This site on mycothiol acetyltransferase asks a binder to cover exposed tryptophans, tyrosines and aliphatic side chains while also satisfying the arginines and acidic residues among them. The starting point was an 83-residue minibinder. All structures and outcomes here were computed, and none was measured at the bench.

Target sequence: MDLRPYEPADDDALWELKEAFETDLGAGTGGEEKAATYEAKLTPAYRERYLAWVGRCVADDPRCVTVAAGNDLVGYAFVLPERLAMVWDAAVLNELYVAPEHRGTGIADDLMDAACTLARDQDLPLDRLVLDVDPENARAQAFYDRYGFEPWGEMVAREL

Starting binder: SVRAKVERIMQAIREEGDEEEMEVIARQLEKFLNVVLGPDRFRIETFRDPDDNSLVLEVWLFDDDTGEEIAFFEASVPADDSN

Predicted complex (target, then binder):
């Protein structure tokens, strides 16, 4: 299993992982109603916007999107380019996903190491890597705890 | 200051943003403002302008003591090029 930068030829495979990421996120965080909402946003128009945006991020720095490749892509990590890190003044791990059949094999650890390497190379005011994880996602929280992530505030939400 | 940070972010969006980047920034900014101010001291809205379909981001800040609006920021990006 090789880690390498995302390439334009990976667009279909990356999109499949992105769909799986969003579907798992919706199912794990809010039941059927949230899952249906997340799935409704996975349109061909969104695919085009997302992949174009990925292309712009990789043009800034190829290390922004790292894929785990074997016969197929089985995971990816997406660190925001430096120009989009201005909110936190720190590096942002936007997305990290590994296909279920490949979890527990060290791939997520390798992707996190690549993300941390890029984060350290970014010229940002704070020497930190931030991410957003649902408090109900115990598996993801346990993984991030192993890497020394600690809570930095809480997200709150309300119905509109 | 939080006000100065929001102004710089909104200006960056106006100059070089696109729809996906605005949405990413808006989500991150909402989380950040929740951490530093709490949920009752700001409001963020994203919507489509009905006249030209541009994506608009608006941010309000409210005074900690009085609850009165003390700042308002707006940025828009053109609709994506999906011809």
């Amino acid at each position: 299993m090789d880690l390498r930068p995302y390439e334009p030829a990976d667009d279909d495979a990356l999109w499949e992982l992105k769909e799986a990421f969003e579907t798992d996120l919706g199912a794990g965080t809010g039941g059927e109603e949230k899952a249906a909402t997340y799935e409704a946003k996975l349109t061909p128009a969104y695919r085009e916007r997302y992949l174009a945006w990925v292309g712009r991020c990789v043009a800034d720095d190829p290390r922004c999107v790292t894929v785990a490749a074997g016969n197929d892509l089985v995971g990816y990590a997406f660190v925001l380019p430096e120009r989009l890190a201005m909110v936190w003044d720190a590096a942002v791990l936007n997305e990290l996903y590994v296909a279920p059949e490949h979890r527990g094999t060290g791939i997520a650890d390798d992707l996190m190491d690549a993300a941390c390497t890029l984060a350290r190379d970014q010229d940002l005011p704070l020497d930190r890597l931030v991410l957003d994880v649902d408090p109900e996602n115990a598996r993801a929280q346990a993984f991030y705890d192993r890497y020394g992530f600690e809570p930095w505030g809480e997200m709150v939400a309300r119905e509109l | 200051s939080v006000r100065a940070k929001v102004e710089r972010i909104m200006q960056a969006i106006r100059e070089e943003g696109d729809e996906e980047e605005m949405e990413v920034i808006a989500r991150q900014l909402e989380k950040f403002l929740n951490v530093v101010l709490g949920p009752d001291r700001f409001r963020i809205e994203t919507f489509r302008d009905p006249d030209d379909n541009s994506l608009v981001l608006e941010v309000w800040l409210f005074d900690d003591d009085t609850g009165e609006e003390i700042a308002f920021f707006e940025a828009s990006v053109p609709a994506d090029d999906s011809n």

## Step 1: I9W

Relative to the starting design, I9W was predicted to strongly disfavor complex formation. Ile9, in the binder's first helix, had rested against the target's Met86 and Val87. The variant could not be placed reliably, perhaps because an indole was too bulky beside that loop.

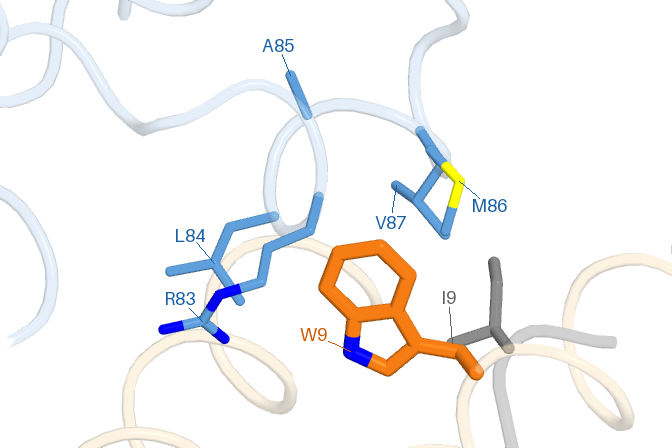
I9W, with the old side chain gray, the new one orange, and target residues including Met86 and Val87 blue. Only one of the repeated predictions is pictured each time, with dashes for its possible hydrogen bonds; only those that persist from model to model count as bonds in the text.

## Step 2: V24E and Q28L

With V24E and Q28L, the modelled complex seemed far more loosely bound. In the binder's second helix, Val24 had touched target Trp53 and Leu80, while Gln28 met target Val87 and hydrogen-bonded to Trp88. No dependable binding geometry emerged. Burying a carboxylate or removing the hydrogen bond could each have been responsible.

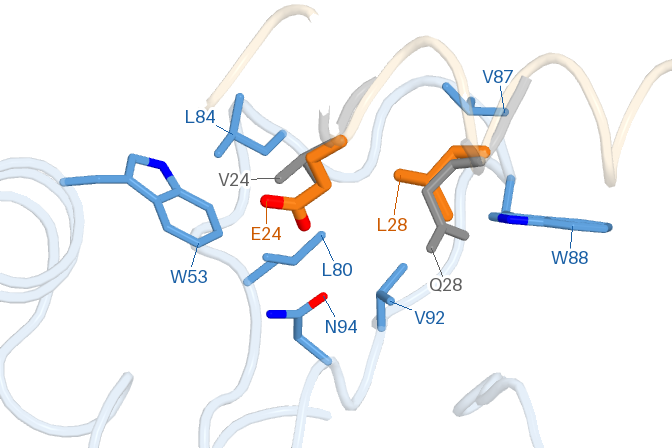
V24E and Q28L overlaid on the earlier pose, near target Trp53, Leu80, Val87 and Trp88.

## Step 3: K5R and E23S

The K5R and E23S variant was predicted to be less able to bind. Binder Arg5 kept lysine's salt bridge to target Asp89 and hydrogen bond to the Val87 backbone, but lost the bond to Met86. Binder Ser23 gave up a marginal contact with target Arg49, which also lost its salt bridge to binder Glu20. Neither mutation could be blamed alone.

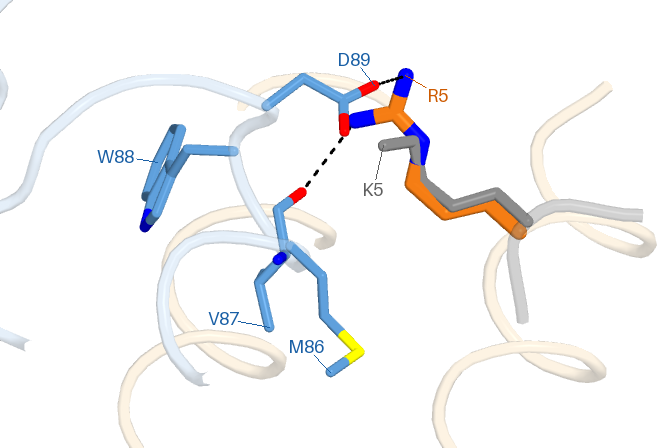
K5R beside target Met86, Val87, Trp88 and Asp89.

## Step 4: V35L

With V35L included, the binder was expected to outbind the working design. Val35, in its second helix, had reached only target Gly153, whereas leucine lay against Trp88 and Trp152. The longer aliphatic chain plausibly covered those rings better. Elsewhere, binder Ile25 gained target Val87, and binder Val24 lost target Leu80. V35L was carried forward.

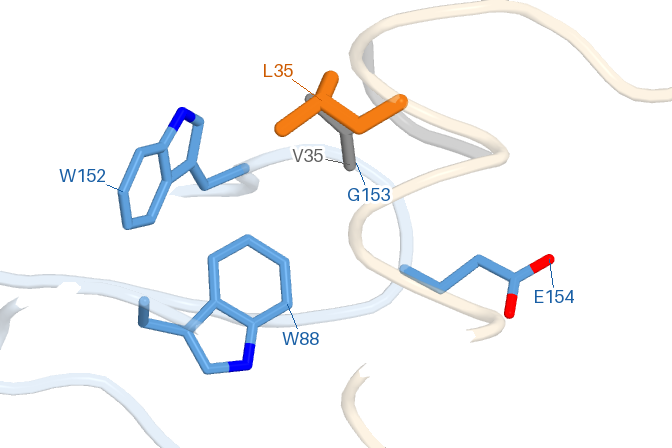
V35L beside target Trp88, Trp152 and Gly153.

## Step 5: L29K and L35Y

L29K and L35Y rendered the binder much less potent in the prediction. Its Leu29 had only grazed target Val87, while its Leu35 contacted target Trp88 and Trp152. The variant had no trustworthy placement. Lysine may have disturbed the binder's own hydrophobic packing, though this pair could not establish that.

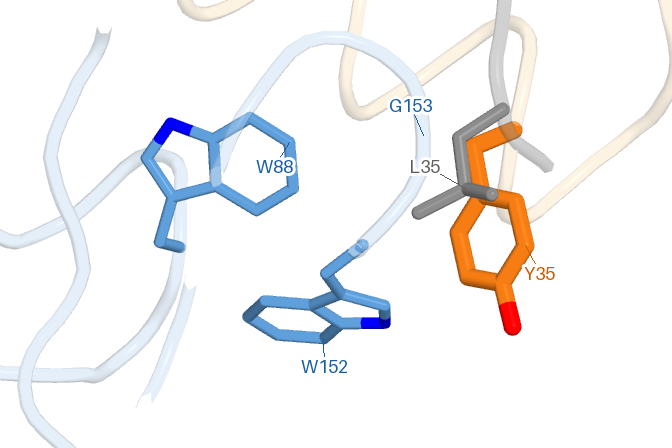
L35Y superimposed on the earlier pose, with target Trp88, Trp152 and Gly153.

## Step 6: N34R

Relative to the working design, N34R was predicted to disfavor complex formation. Asn34, in the binder's second helix, had hydrogen-bonded to target Glu154. Arginine leaned on target Met155 instead of pairing with the acid, apparently a poor exchange.

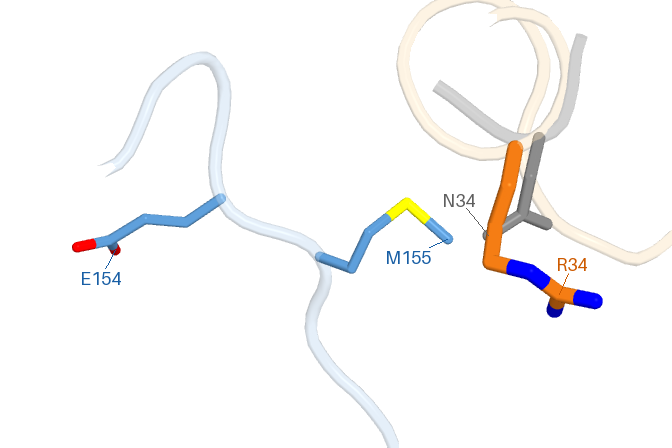
N34R beside target Glu154 and Met155.

## Step 7: V24F and Q28K

With V24F and Q28K, the computed complex seemed much more loosely bound. Binder Val24 had sat against target Trp53, and binder Gln28 against target Val87 and Trp88. No convincing arrangement replaced those contacts. Crowding by phenylalanine and an unpaired charge on lysine were both plausible causes.

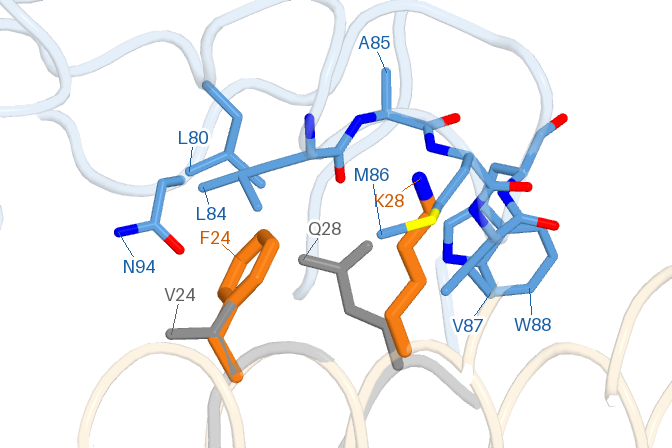
V24F and Q28K overlaid on the earlier pose, near target Leu80, Leu84, Val87 and Trp88.

## Step 8: N34R and T66S

The N34R and T66S variant was modelled as less able to bind. Binder residue 34 lost its hydrogen bond to target Glu154 and found no lasting partner. Binder loop residue 66 had no stable target contact before or after, so arginine was the likelier cause, consistent with step 6.

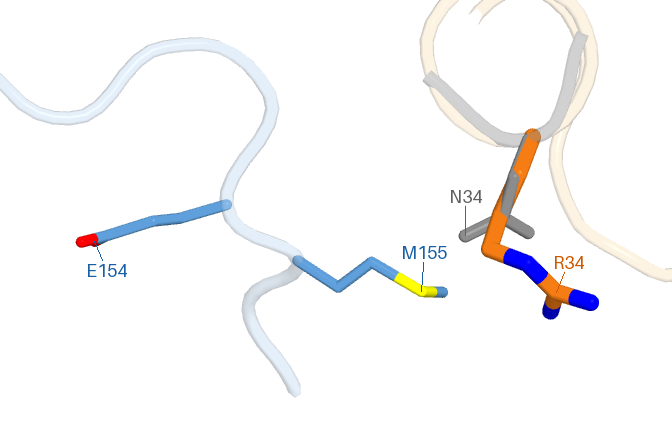
N34R with target Glu154 and Met155.

## Step 9: E16D and E20M

Carrying E16D and E20M, the binder was expected to outbind the working design. Its Glu20 had touched target Trp53, but methionine nestled among Tyr46, Arg49, Tyr50 and Trp53. A flexible thioether generally suits such aromatic surroundings. In the binder's first helix, Asp16 made a salt bridge and a backbone hydrogen bond to target Arg56, where glutamate had lacked a regular partner. Either could have helped, and both were kept.

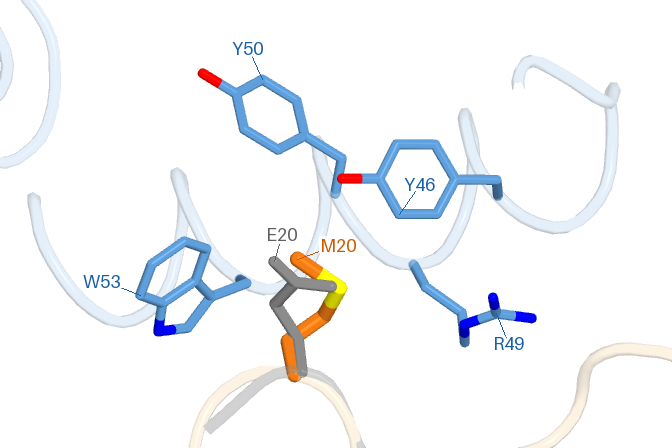
E20M among target Tyr46, Arg49, Tyr50 and Trp53.

## Step 10: R8A and L35Y

R8A and L35Y left predicted potency about the same. Binder residue 8 stayed out of the interface. Binder Tyr35 added target Trp152 to leucine's current partners, Trp88 and Gly153, but binder Glu21 lost its salt bridge to target Arg56, and binder Gln28 its hydrogen bond to target Trp88. These changes may have cancelled, and neither mutation was kept. Tolerance of tyrosine here cast suspicion on L29K in step 5.

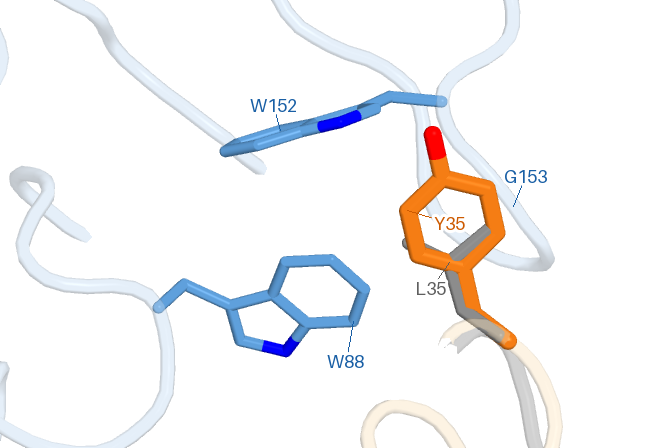
L35Y beside target Trp88, Trp152 and Gly153.

## Step 11: N34R

Relative to the working design, N34R was predicted to leave complex formation essentially unaffected. Binder Asn34 only brushed target Glu154 in this background, and arginine formed a salt bridge with it. There was perhaps less to lose than before, but the new ion pair brought no clear benefit, and asparagine stayed.

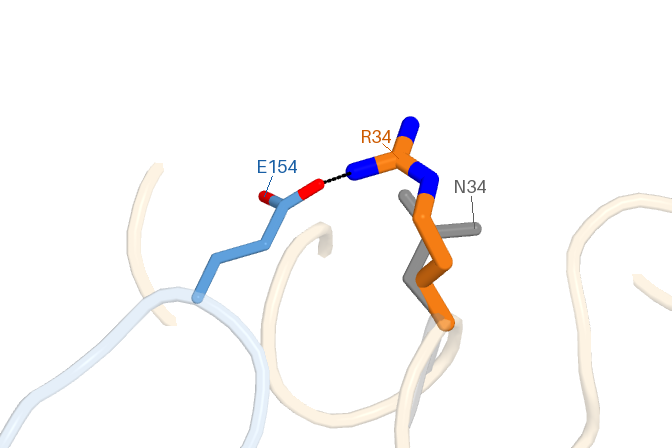
N34R beside target Glu154.

## Step 12: M20F and L35F

With M20F and L35F, the modelled complex seemed far more loosely bound. Binder Phe20 kept methionine's four partners, while Phe35 traded target Trp88 for Trp152. Between them, binder Ile25 lost target Leu84 and Val87, and binder Gln28 lost its hydrogen bond. One or both rigid rings may have shifted the helix.

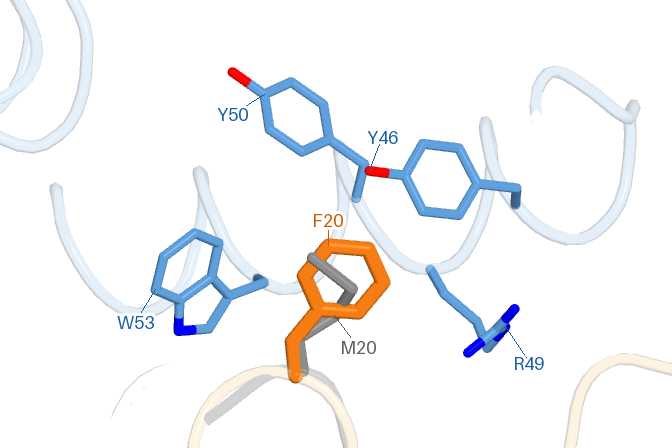
M20F among target Tyr46, Arg49, Tyr50 and Trp53.

## Step 13: G17M and Q28H

The G17M and Q28H variant was predicted to be better able to bind. Gly17, in a binder loop, had scarcely reached target Arg56, whereas methionine covered hydrophobic Leu84 and Met86. Binder His28 preserved glutamine's contacts with target Val87 and Trp88, including the hydrogen bond, although binder Leu35 lost that tryptophan. The added loop packing was a plausible explanation, but neither mutation was tested alone. Both were carried forward.

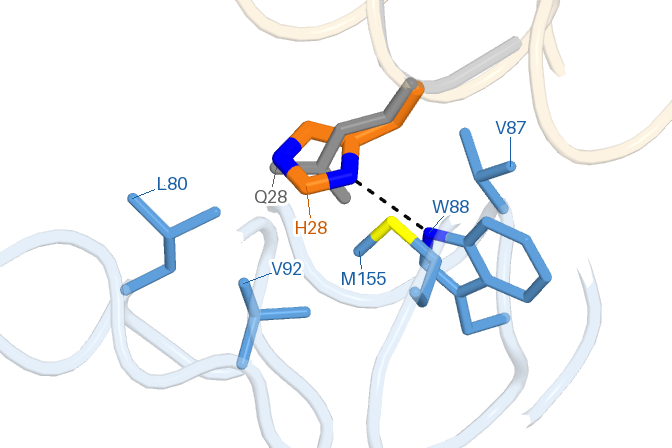
Q28H near target Leu80, Val87, Trp88, Val92 and Met155.

## Step 14: K5R

With K5R included, the binder was expected to underperform the working design. Arginine reproduced lysine's bonds to target Val87 and Asp89. Binder Met17 lost target Met86, yet binder Asp16 and Asp80 gained salt bridges to target Arg56 and Arg49, respectively. The contacts did not clearly explain the decline.

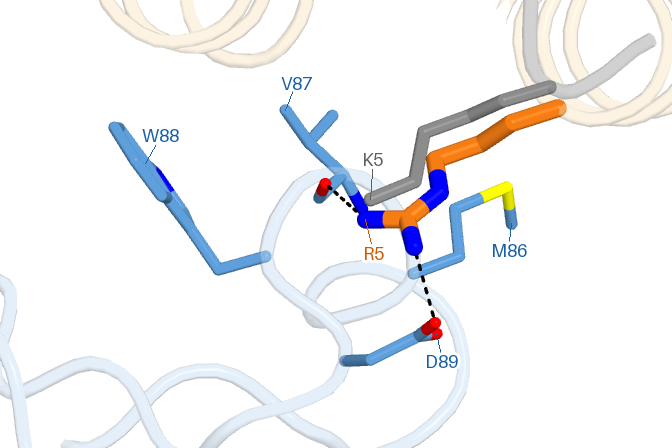
K5R with target Met86, Val87, Trp88 and Asp89.

## Step 15: M20Y and E21G

M20Y and E21G sharply reduced computed potency. Binder Tyr20 retained methionine's partners and added a hydrogen bond to target Lys18. Glycine, however, erased binder Glu21's salt bridges to target Arg56 and Arg83, its hydrogen bond to Trp53 and its contact with Leu84. That loss, plus glycine's low helix propensity, seemed the likelier cause, though tyrosine may have contributed.

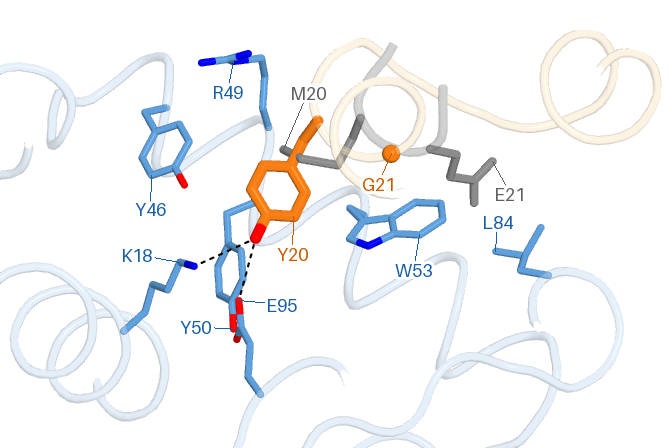
M20Y and E21G near target Lys18, Tyr46, Arg49, Tyr50, Trp53 and Leu84.

## Step 16: E19D and E21D

Relative to the working design, E19D and E21D were predicted to strongly disfavor complex formation. Binder residue 19 lost its salt bridge to target Arg49. Binder Asp21 still paired with target Arg83 but no longer with Arg56. Farther along the helix, binder Lys31 and Asn34 lost target Glu154. Charge was unchanged, suggesting that side-chain reach mattered at one or both positions.

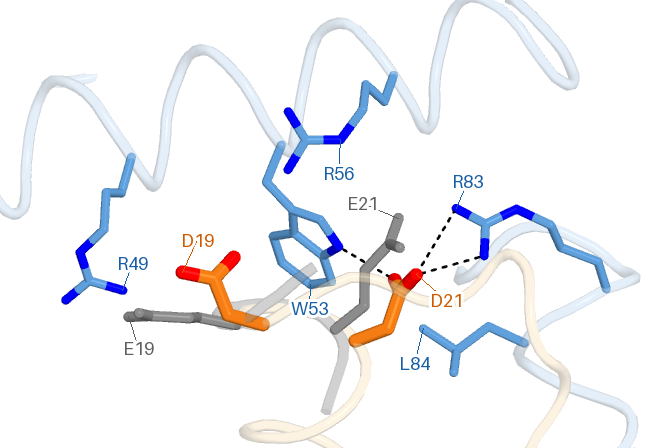
E19D and E21D near target Arg49, Trp53, Arg56 and Arg83.

The best design came from step 13. It combined E16D, G17M, E20M, Q28H and V35L, had a confidently modelled interface, and was predicted to bind far better than the start.

Final binder: SVRAKVERIMQAIREDMDEMEMEVIARHLEKFLNLVLGPDRFRIETFRDPDDNSLVLEVWLFDDDTGEEIAFFEASVPADDSN

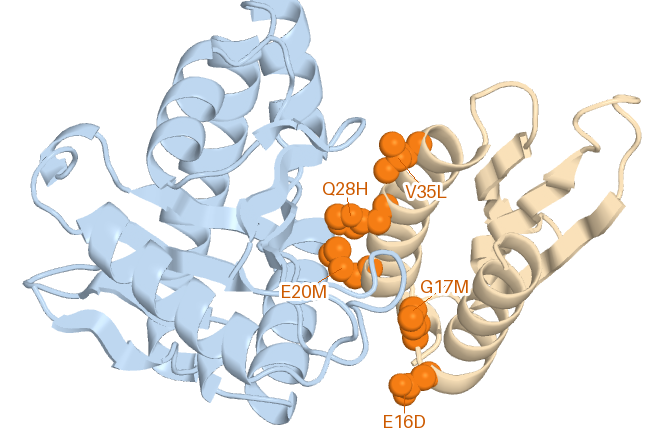
The whole final complex, with the target pale blue, the binder pale orange and the mutated side chains as orange spheres.

The predictions favored flexible hydrophobic side chains on the binder: Met17 over target Leu84 and Met86, Met20 in the target's aromatic cluster, and Leu35 by target Trp152. Binder Ile9, Val24, Ile25 and Phe32 completed that surface, with His28 hydrogen-bonding to target Trp88. Around it, binder Asp18, Glu19 and Glu21 paired with the target's arginines, and binder Lys5 and Lys31 with target Asp89 and Asp132.

On the binder, the predictions argued against tryptophan at 9 and arginine at 5, and arginine at 34 never helped. With less certainty, because the mutations came in pairs, they also discouraged charge or bulk at 24, leucine or lysine at 28, lysine at 29, aromatic rings at 20, phenylalanine at 35, and shorter side chains at 19 and 21.